The target is an ESAT-6-like protein from Nocardia.

Target sequence: MVDYSRDFAFDIDELDQLISRSDGFIGFLADSLDGINNRIATIQQNWHGSAAVAQEDAYREWASGAAAVIDGLTQMYNAAVTARDAYSQAADTNLRMSGG

Starting binder: MSLSKIFKKAIRAIKKFKKSITKFIKFQESLESDPDDDDDDDDDDIEELLELIADELEWIRDEVDDFEDLAEELLELREKVED

This is the structural model for those sequences.
């Protein structure tokens, strides 16, 4: 059994903060992306020309970046939850032994 | 597959995303300060939607900046402990 907790020294409070902030931020980004995508789709129905093409290009680059962030945050969130669960079980065991 | 490496990947993606937000905001600002007088109809609806997009992008940038600061600070604390 490999002890991955030695690779990084997060405490449980820091993991809790990271998990909570990551979950909220992922939801915020998903909502924002959806809202902007709907506005872009509406604009593109009636707006044409070089300025409209340039905006679509900027939107595509932004949306690609948003997808990359959501993917990275999801990986970080999952790893943090796994580590937090392991720390929570270890902390609970230590408290029960009262030898400490 | 260490948690530190996963954090570094996420932070790198956040930095790239911040650059793309800034690029998009600058484009929206150029539309406001010098909107092309395209020959096509520029209904009030389009201007309103562009303003809403610009406002949302500024809000997203503030939230991204706040989250990046948190993530970088947590990572730097871990690197100081990780000898």
């Amino acid at each position: 059994m490999v002890d991955y907790s030695r690779d990084f020294a997060f405490d449980i409070d820091e993991l809790d903060q990271l998990i909570s902030r990551s979950d909220g931020f992922i939801g915020f980004l998903a909502d924002s992306l959806d809202g902007i995508n709907n506005r872009i789709a509406t604009i593109q129905q009636n707006w044409h020309g070089s300025a409209a093409v340039a905006q679509e290009d900027a939107y595509r680059e932004w949306a690609s970046g948003a997808a990359a962030v959501i993917d990275g945050l999801t990986q970080m969130y999952n790893a943090a939850v796994t580590a937090r669960d392991a720390y929570s079980q270890a902390a609970d065991t230590n408290l029960r032994m009262s030898g400490g | 597959m260490s948690l530190s490496k996963i954090f570094k990947k996420a932070i790198r993606a956040i930095k790239k995303f911040k650059k793309s937000i800034t690029k998009f905001i600058k484009f929206q600002e150029s539309l406001e300060s010098d909107p092309d007088d395209d020959d096509d109809d520029d209904d009030d609806d389009i201007e309103e939607l562009l303003e809403l997009i610009a406002d949302e992008l500024e809000w997203i940038r503030d939230e991204v900046d706040d989250f990046e600061d948190l993530a970088e600070e947590l990572l730097e604390l871990r690197e100081k402990v990780e000898d």

All structures and outcomes here are computed predictions, not measurements, and real binding may differ.

The first design changes the binder with Phe17→His and Asp66→Tyr. Phe17, on the first helix, rests against target Leu29, Trp62, Gly65, Ala66 and Val69, while Asp66, on the second, grazes target Arg21. The pair scores below the starting binder, which remains the reference, the best design so far. His17 hydrogen-bonds to the backbone of target Ala66 but loses Leu29, and Tyr66 hydrogen-bonds to target Arg21. Burying a polar ring in a greasy patch may cost more than these bonds repay.

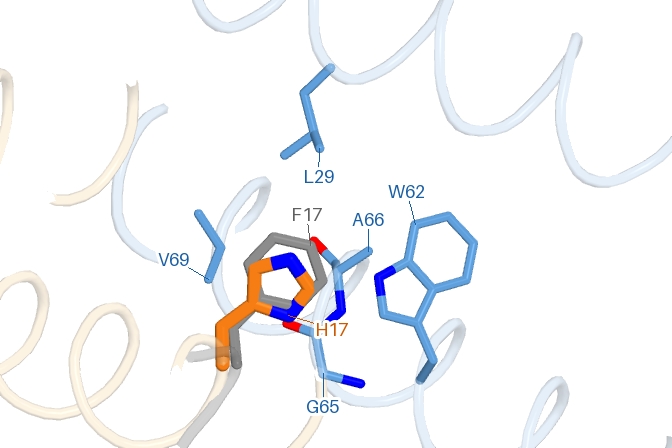
Phe17→His, with the old side chain gray, the new one orange, and target Leu29, Trp62, Gly65, Ala66 and Val69 blue. Throughout, dashed lines are the polar contacts of just the one model drawn; some don't hold up in repeat predictions, and the text doesn't count them.

Ile60→Val trims a second-helix residue lying against target Phe28 and Ser32. The mutation is predicted to be helpful and joins the reference. Valine keeps the Phe28 contact and gives up Ser32, so perhaps the smaller side chain lets the helices settle together more comfortably.

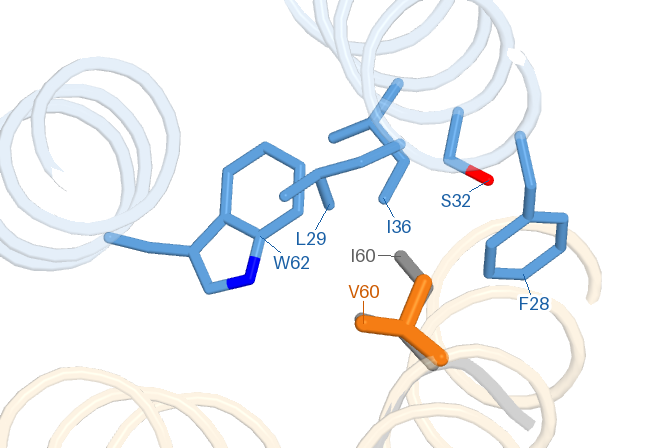
Ile60→Val among target Phe28, Leu29, Ser32, Ile36 and Trp62.

Next come Phe67→Glu and Val81→Met, both on the second helix. Phe67 touches target Arg21, Leu73 and Met76, whereas Val81 has no lasting partner. This design underperforms in silico. Glu67 hydrogen-bonds to target Ser22 and lies against Phe25 and Leu73, and Met81 reaches target Tyr87. These reasonable-looking contacts don't explain the decline.

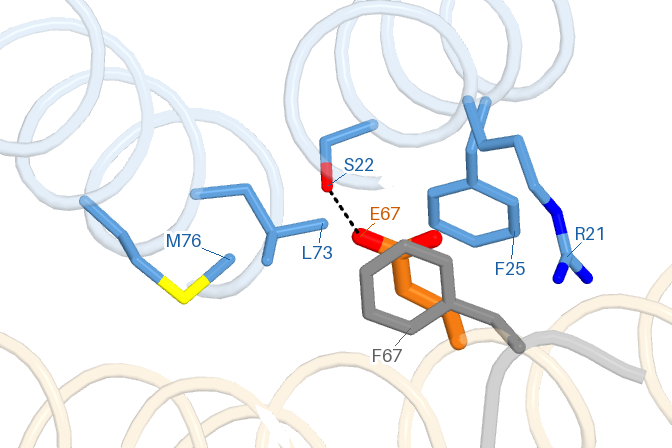
Phe67→Glu beside target Arg21, Ser22, Phe25, Leu73 and Met76.

Ser2→Asn and Glu79→Pro alter opposite ends of the binder. Ser2 brushes target Asp7, and Glu79 makes no consistent contact. The result is less likely to bind, by the model. Neither new residue engages the target, and binder Leu74 and Arg78 lose contacts with target Phe10 and Ala9, respectively. Proline cannot donate a backbone hydrogen bond, so it plausibly frays the end of the second helix.

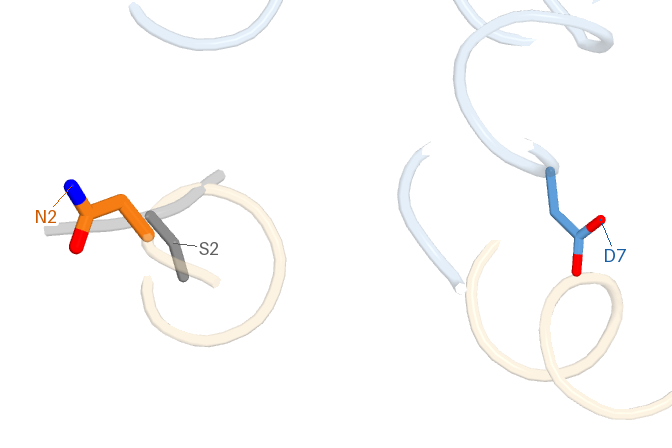
Ser2→Asn near target Asp7.

Phe67→Glu returns, now with Arg78→Ala. In the reference, Phe67 meets target Arg21, Leu73 and Met76. Arg78 leans on target Phe8 and Phe10, hydrogen-bonds to the Ala9 backbone and forms a salt bridge with Glu14. This combination outperforms the reference in silico, and both mutations are kept. Glu67 again bonds to target Ser22, while Ala78 lets go of the target. The binder shifts, bringing its Leu3, Ile6 and Phe7 onto target Ala83, Ala79 and Ala80. Since the same glutamate fared worse alongside Met81, releasing the arginine may permit a better seating, though neither mutation is tested alone.

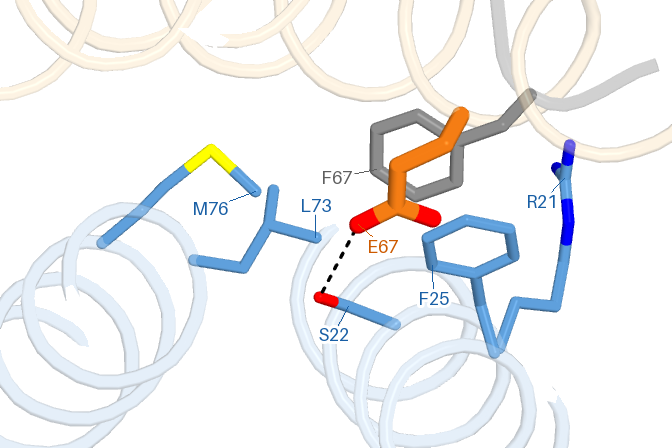
Phe67→Glu with target Arg21, Ser22, Phe25, Leu73 and Met76 around it.

Glu67→Lys reverses the charge of the residue now touching target Ser22, Phe25 and Leu73. It is predicted to be harmful. Lysine retains only Phe25, and the hydrogen bond disappears. A positive charge may also be unwelcome so near target Arg21.

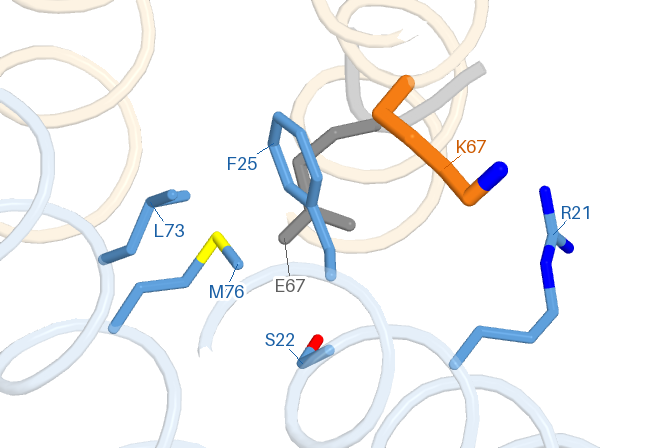
Glu67→Lys facing target Arg21, Ser22, Phe25 and Leu73.

Asp41→Glu lengthens a residue in the binder's acidic connecting loop, away from the target. The design scores level with the reference, which stays as it is. Glutamate finds no partner either, as one might expect for a conservative swap in solvent.

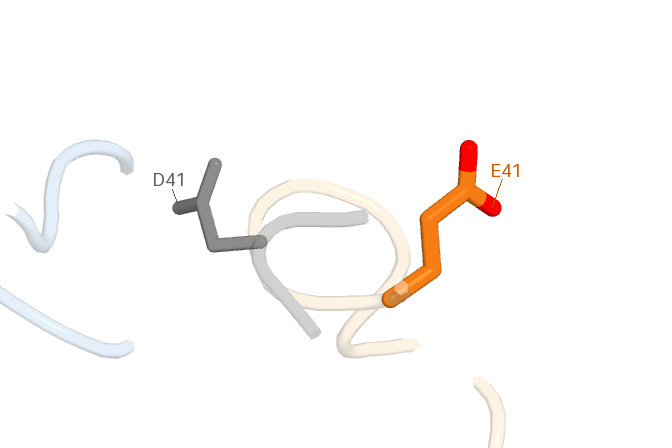
Asp41→Glu, with the old binder laid onto the new pose and no target residue close enough to draw.

Another design pairs Ile21→Val with Asp66→Glu. Ile21, on the first helix, touches target Trp62, and Asp66 only skims target Arg21. The pair is predicted to be harmless but brings no gain and is not retained. Val21 still reaches the tryptophan and Glu66 has no stable contact, so apparently little of importance changes.

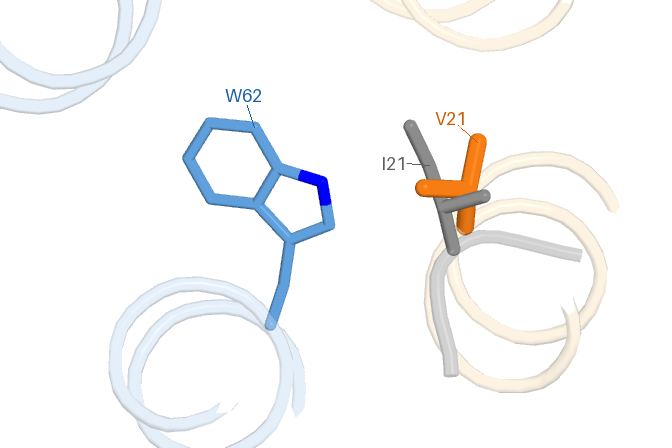
Ile21→Val next to target Trp62.

On the second helix, Val64→Trp replaces a residue against target Phe25, and Leu77→Ile one against target Asp11 and Glu14. This design scores far below the reference. Trp64 spans target Phe25 and Val69, while Ile77 only grazes target Glu14 and Leu18. Binder Trp59 loses target Phe28, and binder Glu67 loses its bond to Ser22. The bulky new ring may wedge the helices apart, although this pair alone cannot assign blame.

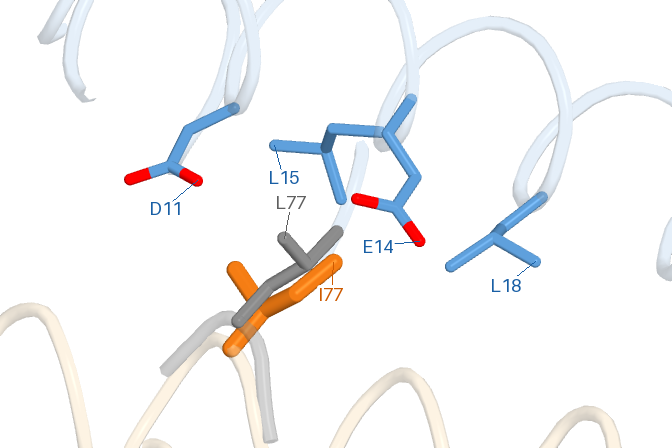
Leu77→Ile near target Asp11, Glu14, Leu15 and Leu18.

Phe27→Ser and Ala71→Met change one position on each helix. Phe27 covers target Ala54, Gln55 and Ala58, and Ala71 touches target Met76. The binder is predicted to bind much worse. Met71 adds target Leu18 and Leu73, but Ser27 hardly reaches its patch, and neighboring binder Gln28 loses a hydrogen bond to target Gln55. The small alanines probably need a large side chain over them, though crowding by methionine could contribute.

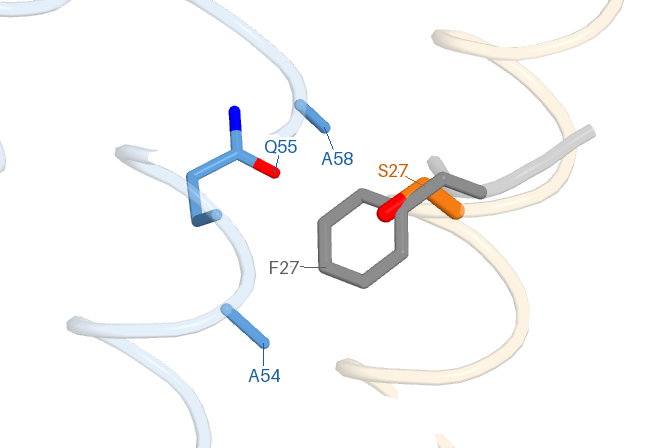
Phe27→Ser opposite target Ala54, Gln55 and Ala58.

Phe17→Leu, made alone, swaps the ring lying on target Leu29, Trp62, Gly65, Ala66 and Val69 for a branched chain. By the model, binding becomes less likely. Leucine keeps all those partners except Trp62. Hydrophobicity alone seems insufficient here, where a flat ring can both cover the glycine and reach the tryptophan.

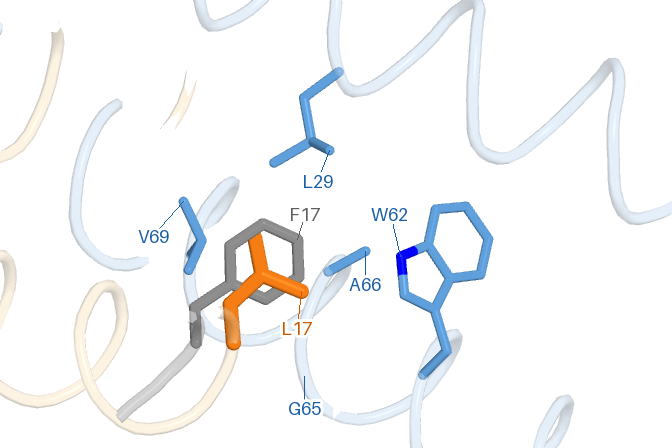
Phe17→Leu against target Leu29, Trp62, Gly65, Ala66 and Val69.

Early in the first helix, Ile6→Tyr and Phe7→Val move the aromatic ring back one position. Ile6 touches target Ala79, and Phe7 touches target Met76 and Ala80. The design scores above the reference and replaces it. Tyr6 stretches across target Gln75, Met76 and Ala79, Val7 keeps Met76, and binder Leu3 moves from target Ala83 to Ala80. The redistributed bulk may fit this surface better, but the credit belongs to the pair.

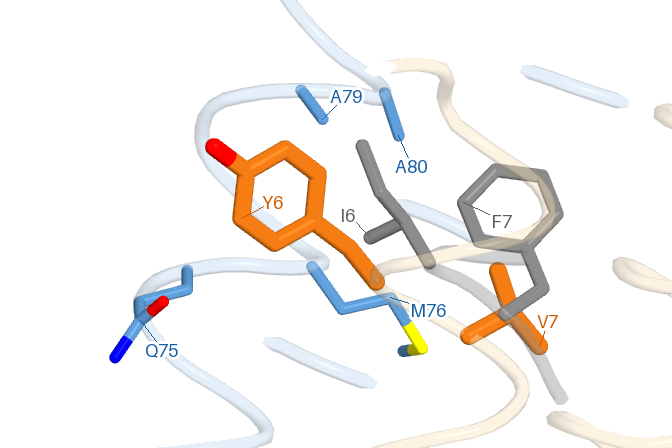
Ile6→Tyr and Phe7→Val along target Gln75, Met76, Ala79 and Ala80.

Glu73→Arg flips a second-helix charge that sits close to target Glu14 and rests on Leu18. Predicted binding is essentially unchanged, so the reference stands. Arginine forms a salt bridge with Glu14 but leaves Leu18 and approaches target Arg21, apparently trading one repulsion for another.

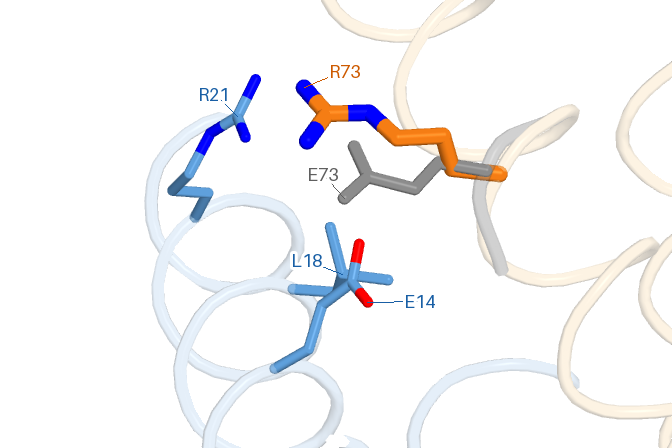
Glu73→Arg among target Glu14, Leu18 and Arg21.

Ser20→Lys is then combined with Leu77→Ile. Ser20 lightly touches target Glu61 and Trp62, and Leu77 now just brushes target Glu14. The design ties with the reference in silico and is set aside. Lys20 settles against target Glu61 and Ile77 against Glu14, seemingly to little effect. Tolerance of Ile77 here suggests that Trp64 was the main problem in the earlier pairing.

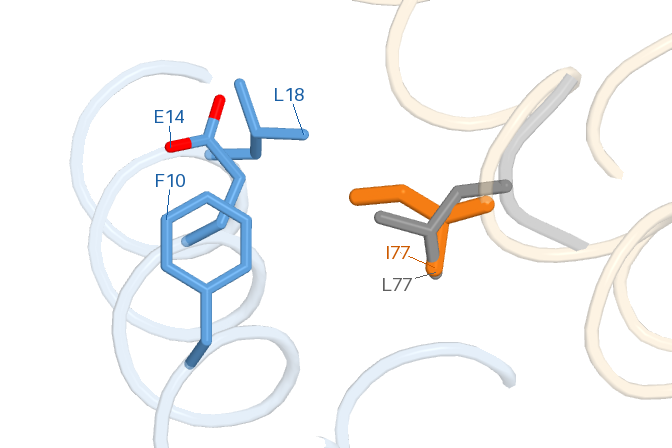
Leu77→Ile beside target Phe10, Glu14 and Leu18.

Leu74→Ile changes the branching of a second-helix residue touching target Leu18 and Met76. It is predicted to be harmless, without earning a place in the reference. Isoleucine keeps both partners and adds target Leu15, suggesting that this hydrophobic patch accepts either shape.

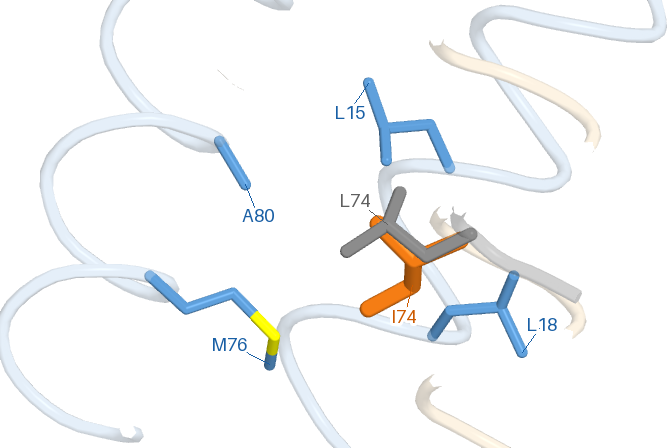
Leu74→Ile with target Leu15, Leu18, Met76 and Ala80.

Val7→Ile and Glu67→Trp enlarge a residue on each helix. Val7 touches target Met76, while Glu67 bonds to target Ser22 and lies against Phe25 and Leu73. This design falls far below the reference in silico. Ile7 keeps the same partner. Trp67 spreads over target Leu18, Arg21, Phe25, Leu73 and Met76, but the Ser22 bond is gone, and binder Ile53, Leu70 and Glu73 each lose a contact. The large ring is the likelier cause, perhaps lifting the second helix.

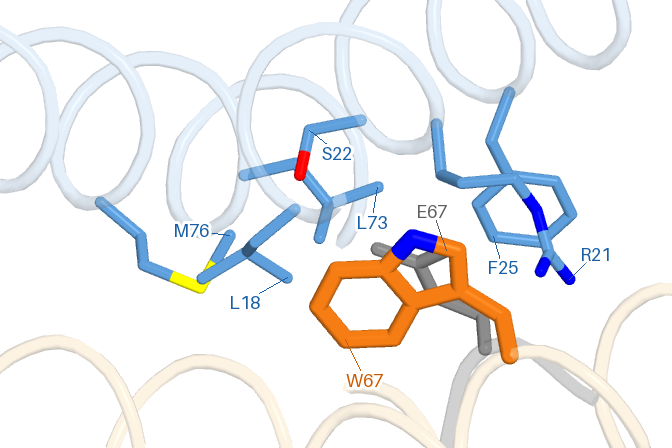
Glu67→Trp amid target Leu18, Arg21, Ser22, Phe25, Leu73 and Met76.

The best design overall carries Ile6→Tyr, Phe7→Val, Ile60→Val, Phe67→Glu and Arg78→Ala. It scores far above the starting binder, with a confidently predicted interface.

Final binder: MSLSKYVKKAIRAIKKFKKSITKFIKFQESLESDPDDDDDDDDDDIEELLELIADELEWVRDEVDDEEDLAEELLELAEKVED

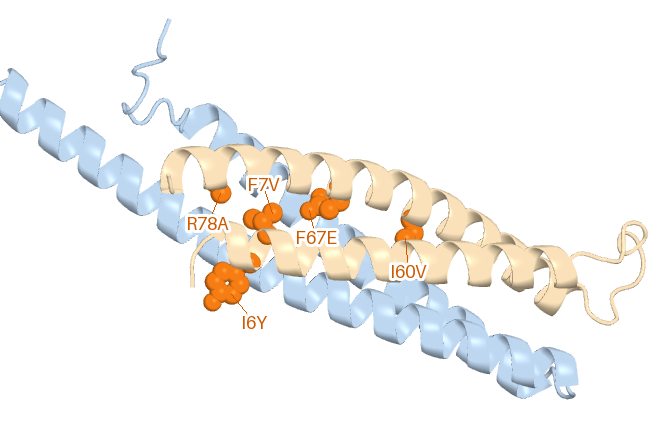
The final complex, with the target pale blue, the binder pale orange and side chains that differ from the start as orange spheres.

Against this target, the predictions favor two helices presenting a long, mostly hydrophobic face. On the binder's first helix, they favor aromatic rings over the target's small residues: Phe17 at Gly65 and Ala66 beside Trp62, Phe27 at Ala54 and Ala58, and Tyr6, paired with Val7, near Ala79. Binder Phe24, Leu31, Ile46, Leu49, Ile53 and Leu57 also carry the modelled interface, though they go untested.

On the second helix, the predictions favor compact side chains at binder positions 60 and 64, facing target Phe28 and Phe25, and leucine or isoleucine at 74. They prefer a glutamate at 67 that bonds to target Ser22, together with alanine at 78. They argue against tryptophan at 64 or 67, lysine at 67, smaller or polar replacements at 17 and 27, and proline near the helix end, although several of these warnings rest on paired mutations. An added contact or salt bridge is not enough by itself to improve predicted binding, so check what the rest of the interface gives up for it.